The target was an acylphosphatase from Acidobacteriota.

Target sequence: MRVAQRLTISGRVQGVGFRYFALEAAAREGVTGWVRNLVDGRVEAHVEGEMEAVTRLERALRQGPRGARVDHVEVDGQEPTGRFVDFTIR

Starting nanobody, numbered sequentially along the chain: QVQLQESGGGLVQPGGSLRLSCAASGFTSDVLKSSWVRQAPGEGREWVSSIFASSGRTYYADSVKGRFTIARDNVKNTLYLLMDSLKSDDTAVYYCARQSRSTDRISWGQGTQVTVSS

Modelled complex:
């Protein structure tokens, strides 16, 4: 089953390689979408893929790379769009 | 601005092999990730494989694992897709894509046709 989620990630998550961590984690799971830094210091991601793959990616993002501290992850369900063929930084 | 040009496609029998190439020009040291994406007739686009510039790690769609290999030649600034054990389901136009490290923009090639037919 294909699903989509919008994640908003709070903590010490910018300047620690978080977006690059997300890129590789998404490729490992075959998940498409994007990740970006928000001006307020949070990281935002849109992820689409098979339910189990998206779940594993979310779990990886809650842990984050070495050097990050993830304090909170807000997850909002989305309708899968089918528009993304890769996972990219925005 | 990076320009990408695929080559190496063609007609091949099931079980055969092909090597696709994607020559890059322009800002060749400014790569974060390179990918192959394919589009079968009447289908949406499908991600096939990626290689990450810094780590050198490679990733594959389940549909091609064990049969396809992505590789880079940094001297020639060329991305490859080595395709073995080809099946009719692999028939598609294959595109290379490249995400810039400095700008985060993605460049796409024009595509090369692969046809697997008995």
């Amino acid at each position: 089953m294909r699903v989509a989620q919008r994640l908003t990630i709070s903590g010490r998550v910018q300047g620690v390689g978080f977006r690059y961590f997300a890129l590789e984690a998404a490729a490992r799971e075959g998940v498409t979408g994007w990740v970006r830094n928000l001006v307020d210091g949070r990281v935002e991601a849109h992820v689409e893929g098979e339910m189990e793959a998206v779940t594993r990616l979310e779990r990886a993002l809650r842990q984050g790379p070495r050097g990050a501290r993830v304090d909170h992850v807000e997850v909002d369900g989305q309708e899968p769009t089918g528009r993304f063929v890769d996972f990219t930084i925005r | 601005q990076v320009q990408l040009q695929e080559s190496g496609g063609g007609l091949v029998q099931p079980g055969g092999s092909l090597r696709l190439s994607c020559a890059a020009s322009g800002f060749t040291s400014d790569v974060l990730k390179s990918s192959w994406v394919r589009q079968a007739p009447g289908e949406g686009r499908e991600w096939v494989s990626s290689i990450f510039a810094s780590s050198g790690r490679t990733y594959y769609a389940d549909s091609v694992k064990g049969r396809f290999t992505i590789a880079r030649d940094n001297v020639k600034n060329t991305l490859y897709l080595l395709m073995d054990s080809l099946k009719s389901d692999d028939t598609a136009v294959y595109y290379c894509a490249r995400q810039s490290r400095s700008t985060d923009r993605i460049s796409w090639g024009q595509g090369t046709q692969v046809t697997v037919s008995s």

All structures and effects described here were predicted rather than measured, and real binding may differ.

## Positions 50 and 57

Variant S50->V/R57->Y was predicted to be a severely compromised binder relative to the starting design, which served as the template until a better variant displaced it. In CDR2, R57 had formed a salt bridge with target E24, while S50 had grazed target D86. The variant could not be placed reliably on the target, and the effects of the two replacements could not be separated.

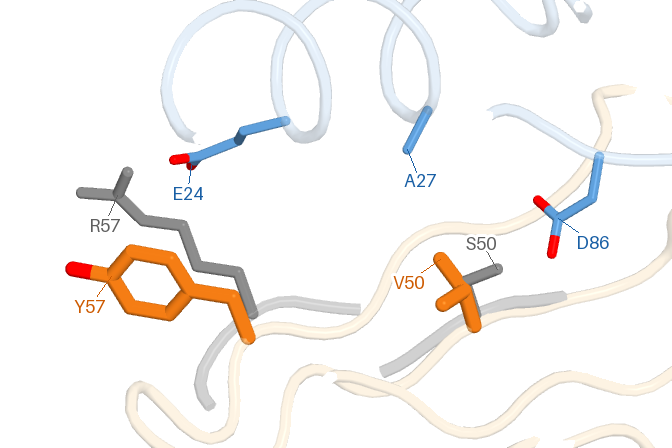
S50->V/R57->Y near target E24, A27 and D86, with old side chains in gray, new ones in orange and target residues in blue. Each close-up shows one of several predicted models, with close polar atoms joined by dashes; some don't hold up in repeat predictions, and the text doesn't count them.

## Position 33

Judged against the template, K33->V conferred greatly diminished predicted binding. The CDR1 lysine had made a salt bridge with target D86 and a hydrogen bond to the backbone of target F87. Valine, being short and nonpolar, can supply neither, which probably explains why no convincing complex emerged.

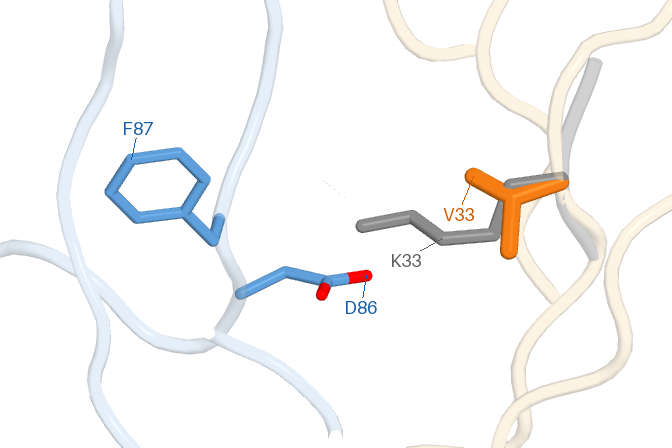
K33->V laid onto the template's pose, beside target D86 and F87.

## Positions 52 and 99

With F52->L/Q99->N, modelled binding weakened sharply. Binder F52 had rested against the target's helical residues L23, E24 and A27, while Q99 in CDR3 had contacted target T88 and hydrogen-bonded to the backbone of target I89. Both replacements shortened a contacting side chain, so either could have cost the binder its defined orientation.

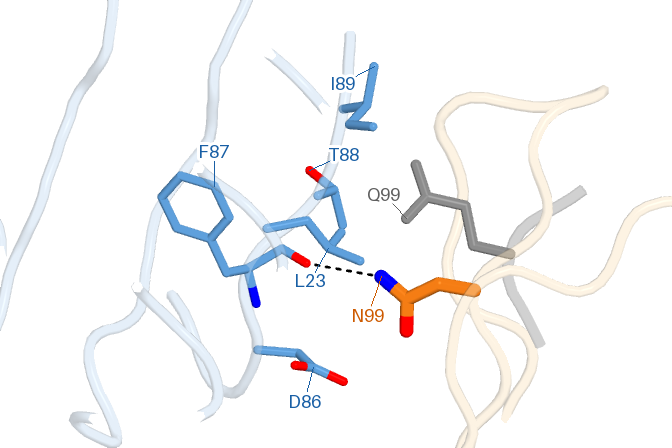
Q99->N among target L23, D86, F87, T88 and I89.

## Positions 52 and 55

The net result of F52->L/S55->R was much poorer predicted binding, with no dependable binding mode. Binder S55 had only brushed target E24, whereas F52 had covered part of the helix. The recurrence of F52->L in a large loss suggested that this surface favors a broad aromatic ring, although that replacement was never tested alone.

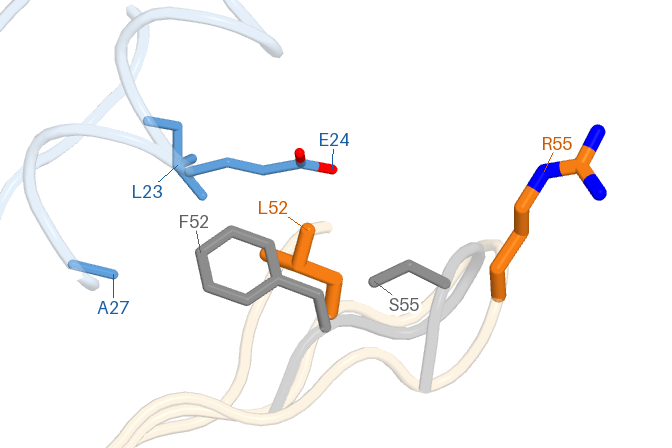
F52->L/S55->R beside target L23, E24 and A27.

## Positions 59 and 99

In terms of predicted binding, Y59->F/Q99->Y made the binder inferior to the template. Binder Y59 had lain across target E24, A27 and R28 and hydrogen-bonded to E24. Phenylalanine kept the ring but lacked the hydroxyl, while tyrosine added bulk at binder position 99. The modelled arrangement was too uncertain to show which mattered.

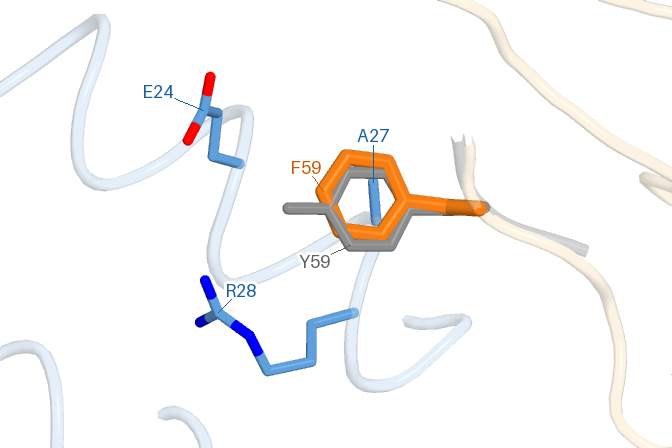
Y59->F beside target E24, A27 and R28.

## Position 35

After S35->T, the binder was expected to bind more tightly, and this variant became the template. Threonine preserved the serine's hydrogen bond to target D86 and also packed against that residue. Its extra methyl group presumably filled a little space without sacrificing the polar interaction.

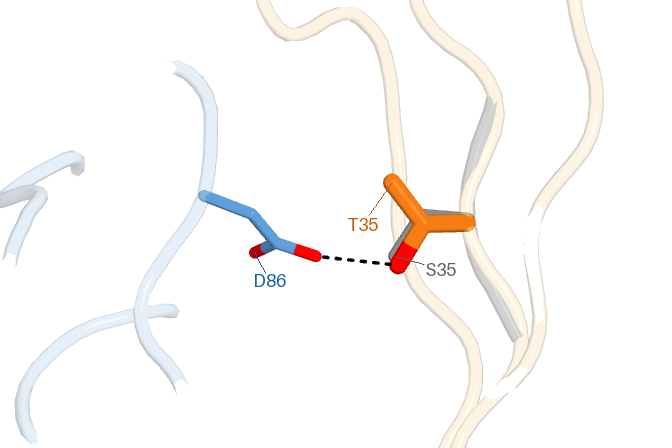
S35->T beside target D86.

## Position 101

Variant R101->P behaved as a compromised binder in the prediction. Both arginine and proline made only glancing contact with target Y20, but binder D104 shifted from target I89 to R90. Proline restricts the backbone, so the loss may have reflected a reshaped CDR3 loop more than any direct contact.

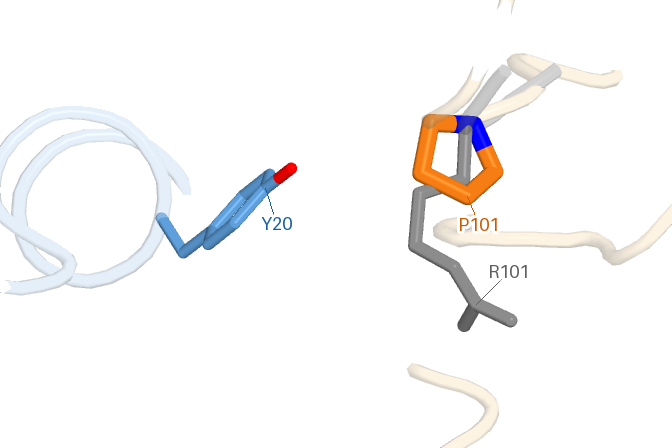
R101->P near target Y20.

## Positions 50 and 55

Compared with the template, S50->N/S55->R diminished computed binding. Binder N50 only skimmed target A27 and D86, R55 found no consistent partner, and R57 ceased to pack against target E24. The larger side chains thus gained little and may have disturbed a useful neighbor.

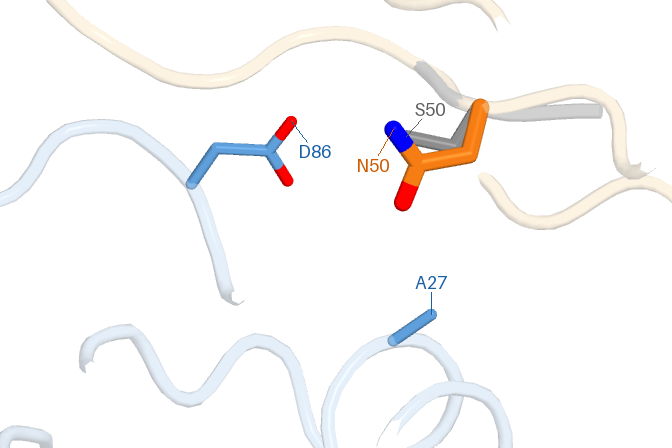
S50->N near target A27 and D86.

## Positions 50 and 101

With S50->D/R101->S, predicted binding fell steeply and the binder's placement became unreliable. The original residues had only marginal contacts, with target D86 and Y20 respectively, so lost contacts explained little. Repulsion between the new aspartate and target D86 was a plausible cause, though a contribution from R101->S could not be excluded.

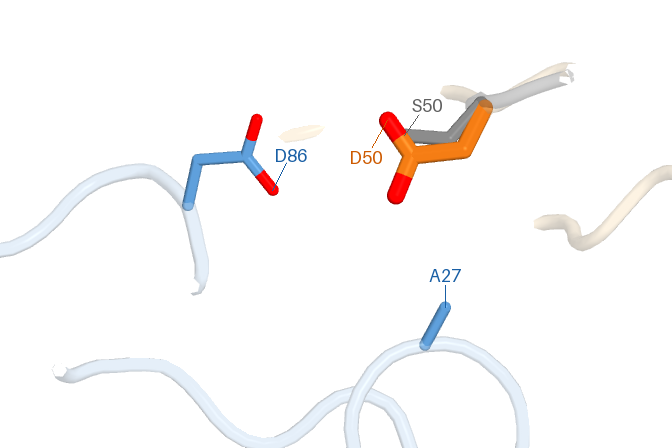
S50->D near target A27 and D86.

## Positions 33 and 35

For K33->N/T35->H, the outcome was far poorer predicted binding, without a well-defined complex. Both original residues had engaged target D86. Asparagine removed the charge needed for the salt bridge, and histidine put a ring where a small hydroxyl-bearing side chain had fitted, so recognition of that aspartate may have suffered from both sides.

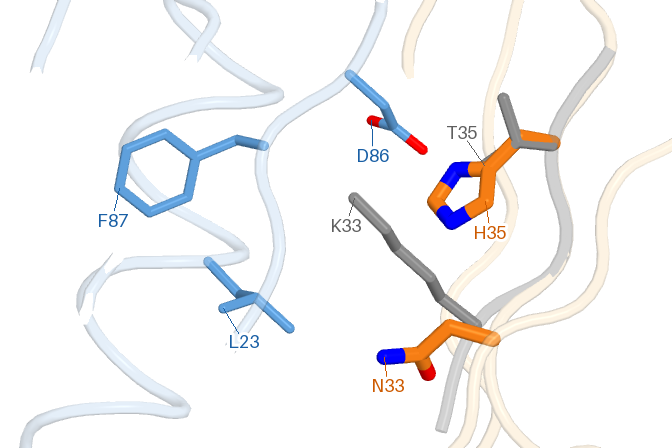
K33->N/T35->H laid onto the template's pose, with target L23, D86 and F87.

## Positions 33 and 99

As modelled, K33->D/Q99->G made the binder far inferior to the template. Aspartate brought a negative charge to the position that had paired with target D86, and glycine removed the side chain that had reached target T88 and I89. No credible pose remained, consistent with the earlier loss on replacing the lysine alone.

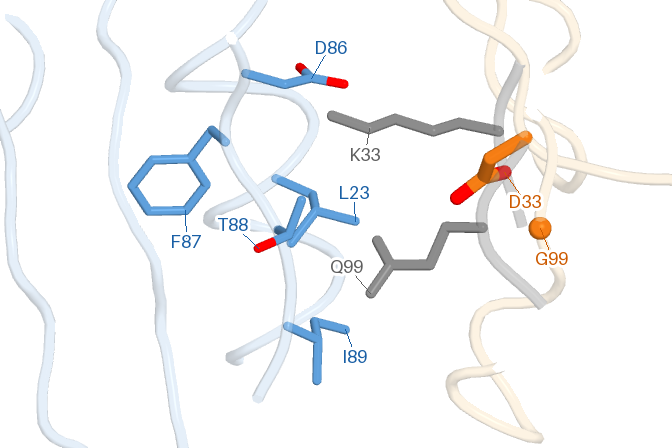
K33->D/Q99->G laid onto the template's pose, with target L23 and D86 through I89.

## Positions 59 and 104

After Y59->V/D104->N, the binder was predicted to bind much more loosely, in no clear orientation. Valine lacked both the ring and the hydroxyl that Y59 had presented to the target helix. Asparagine retained the size of D104, which had contacted target I89, but lost its charge. The tyrosine replacement was chemically more drastic, but its share of the loss was unknown.

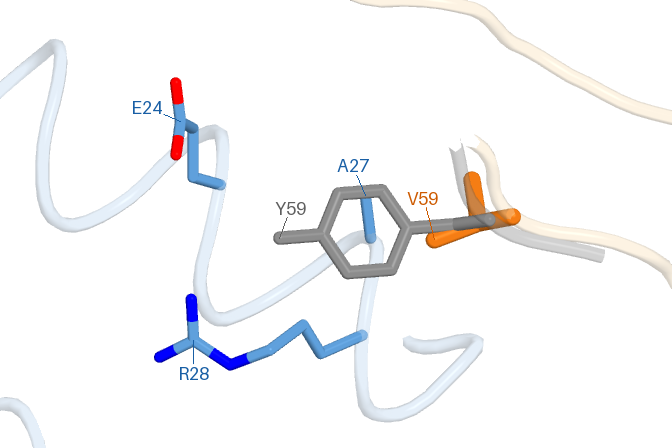
Y59->V beside target E24, A27 and R28.

## Positions 35 and 57

Variant T35->S/R57->N was computed to be roughly equivalent to the template and was not retained. Serine kept the hydrogen bond to target D86 but gave up the packing, while N57 stayed against target E24 with a hydrogen bond in place of the salt bridge. Because threonine had earlier outperformed serine, the asparagine may have offset that loss. A positive charge at binder position 57 appeared dispensable.

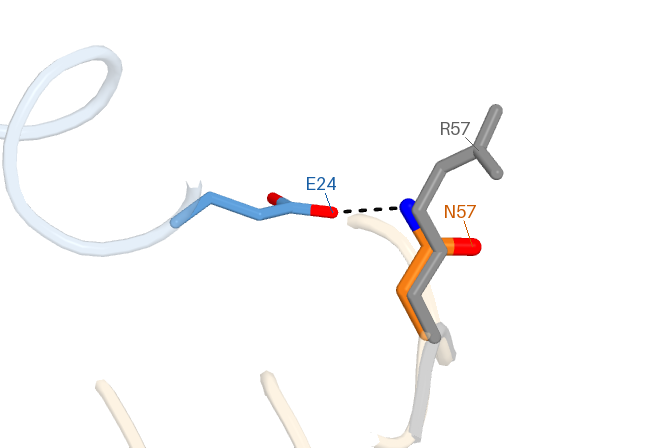
R57->N beside target E24.

## Position 100

Judged against the template, S100->D conferred no appreciable change in predicted binding and was not carried forward. Neither side chain made persistent contact with the target, which probably explains why this CDR3 position tolerated a new charge.

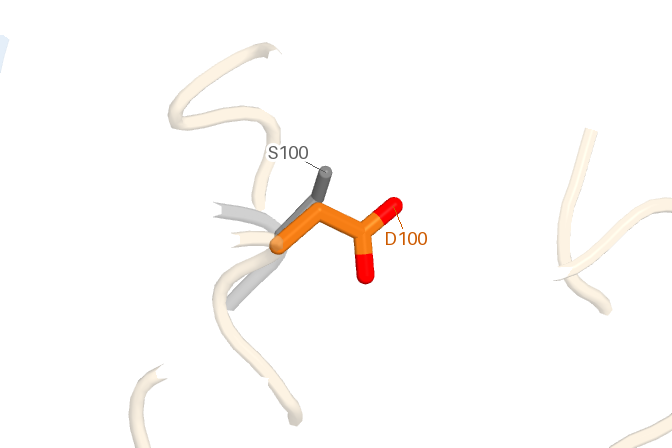
S100->D, with no target residue close enough to be drawn.

## Positions 99 and 104

With Q99->L/D104->Y, modelled binding improved, and both replacements entered the template. Leucine gave up the glutamine's contacts with target T88 and I89 and settled against target L23, a natural hydrophobic partner. Tyrosine maintained contact with target I89 and also reached Y20, through both packing and a hydrogen bond. CDR3 thereby engaged the helical surface more fully, though neither replacement could be credited alone.

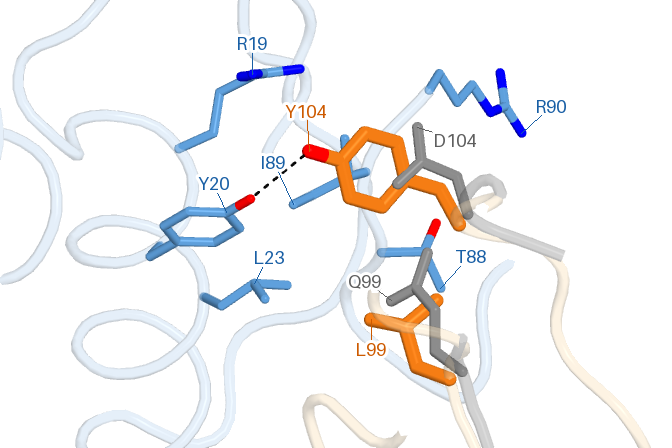
Q99->L/D104->Y among target R19, Y20, L23, T88, I89 and R90.

## Positions 35 and 104

The overall effect of T35->K/Y104->L was much poorer predicted binding, with no trustworthy pose. Lysine might have complemented target D86 in charge, but was perhaps too long for the site where threonine had hydrogen-bonded to it. Leucine, meanwhile, could not reproduce the tyrosine's hydrogen bond to target Y20.

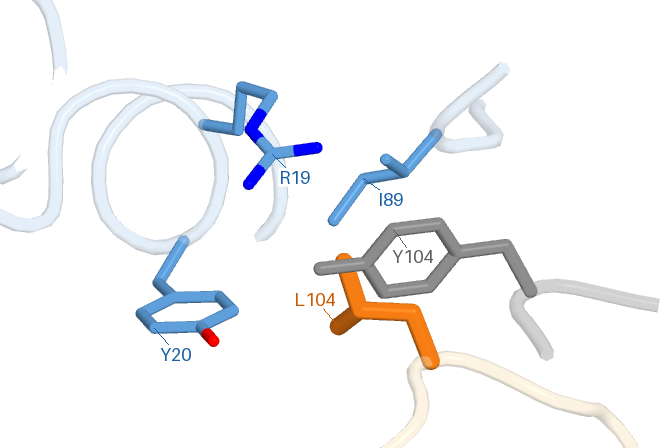
Y104->L near target R19, Y20 and I89.

## Positions 33 and 59

In predicted binding, K33->Y/Y59->N left the binder far inferior to the template. Tyrosine could not replace the lysine's salt bridge to target D86, and asparagine offered much less surface to target E24, A27 and R28. With both the loop and helix contacts altered, the binder's position was unresolved.

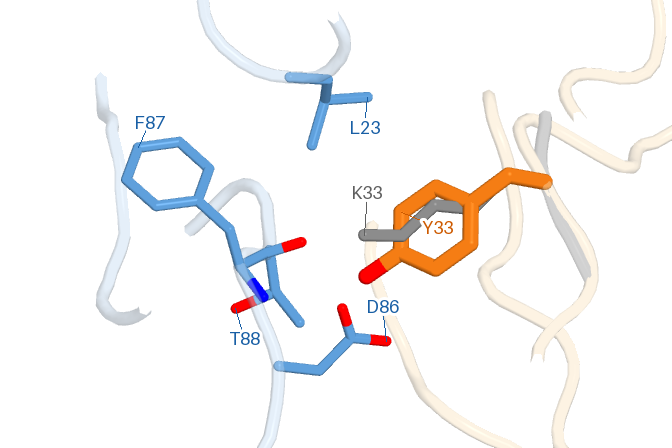
K33->Y laid onto the template's pose, with target L23, D86, F87 and T88.

## Position 106

After I106->H, the binder was expected to bind about as before. Histidine kept the isoleucine's contact with target T88 and added packing and a hydrogen bond to target D86, while binder L99 also reached T88. The contacts did not explain why these additions brought no benefit, and the template kept I106.

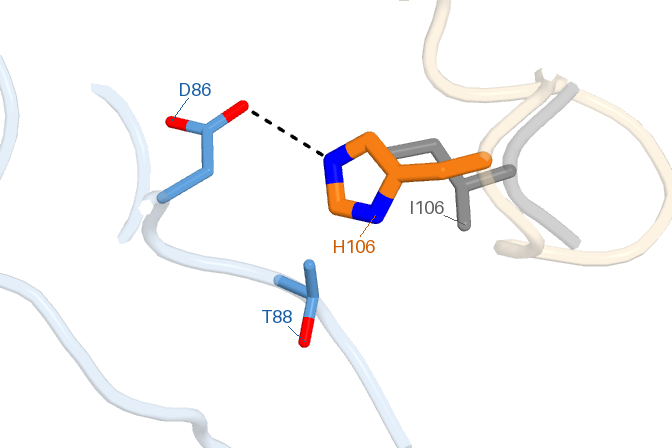
I106->H beside target D86 and T88.

## Positions 57 and 104

Variant R57->N/Y104->E behaved as an improved binder in the prediction and was adopted. Glutamate relinquished the tyrosine's contacts with target Y20 but remained against I89 and formed a salt bridge with target R19, perhaps because it reaches farther than the original aspartate. Binder N57 again replaced a salt bridge to target E24 with a hydrogen bond, and binder S55 gained its own hydrogen bond to E24. Either region could have supplied the gain.

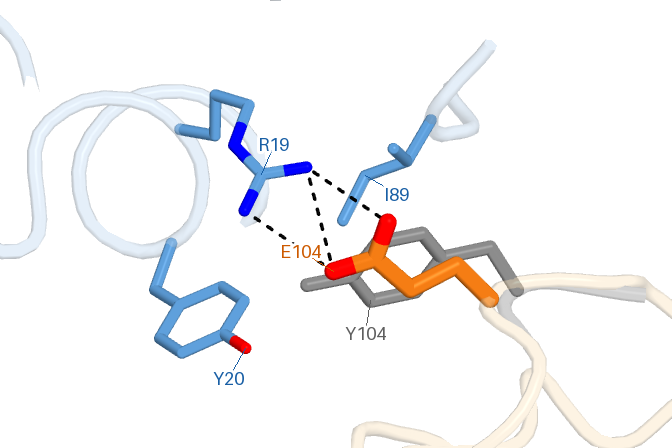
Y104->E near target R19, Y20 and I89.

## The resulting design and the target's preferences

The best design overall carried S35->T/R57->N/Q99->L/D104->E and was predicted to bind far better than the starting nanobody.

Final sequence: QVQLQESGGGLVQPGGSLRLSCAASGFTSDVLKSTWVRQAPGEGREWVSSIFASSGNTYYADSVKGRFTIARDNVKNTLYLLMDSLKSDDTAVYYCARLSRSTERISWGQGTQVTVSS

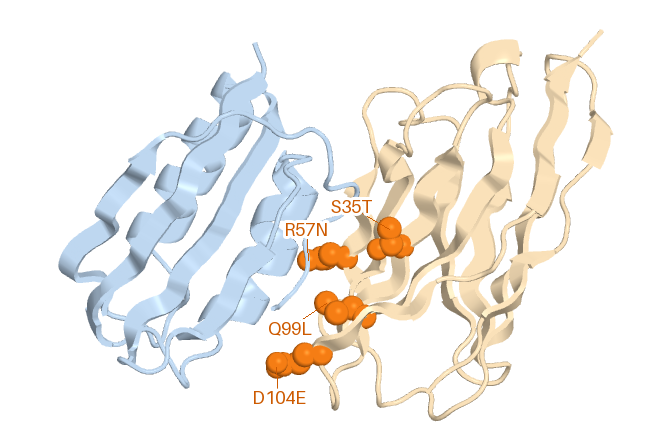
The final complex, with the target in pale blue, the binder in pale orange and side chains that differ from the start as orange spheres.

The predictions favored a binder that held both the target loop around D86 and the helical surface from R19 to R28. At the loop, they called for lysine at binder position 33 and a small hydroxyl-bearing residue, preferably threonine, at 35, while framework V37, R45 and W108 surrounded target V85. Along the helix, they favored aromatic F52 and Y59, with polar S55 and N57 joining Y59 in hydrogen bonds to target E24. In CDR3, the preferred combination placed a hydrophobic L99 against target L23 and an acidic E104 opposite target R19.

The clearest thing to avoid was replacing binder K33, and proline at 101 was also unfavorable on its own. Paired replacements argued, less directly, against larger or acidic residues at 50, bulky residues at 35, arginine at 55, and loss of the rings at 52 and 59. Additional contacts did not by themselves guarantee better predicted binding, and every favored variant preserved K33, F52 and Y59 while adjusting the residues around them.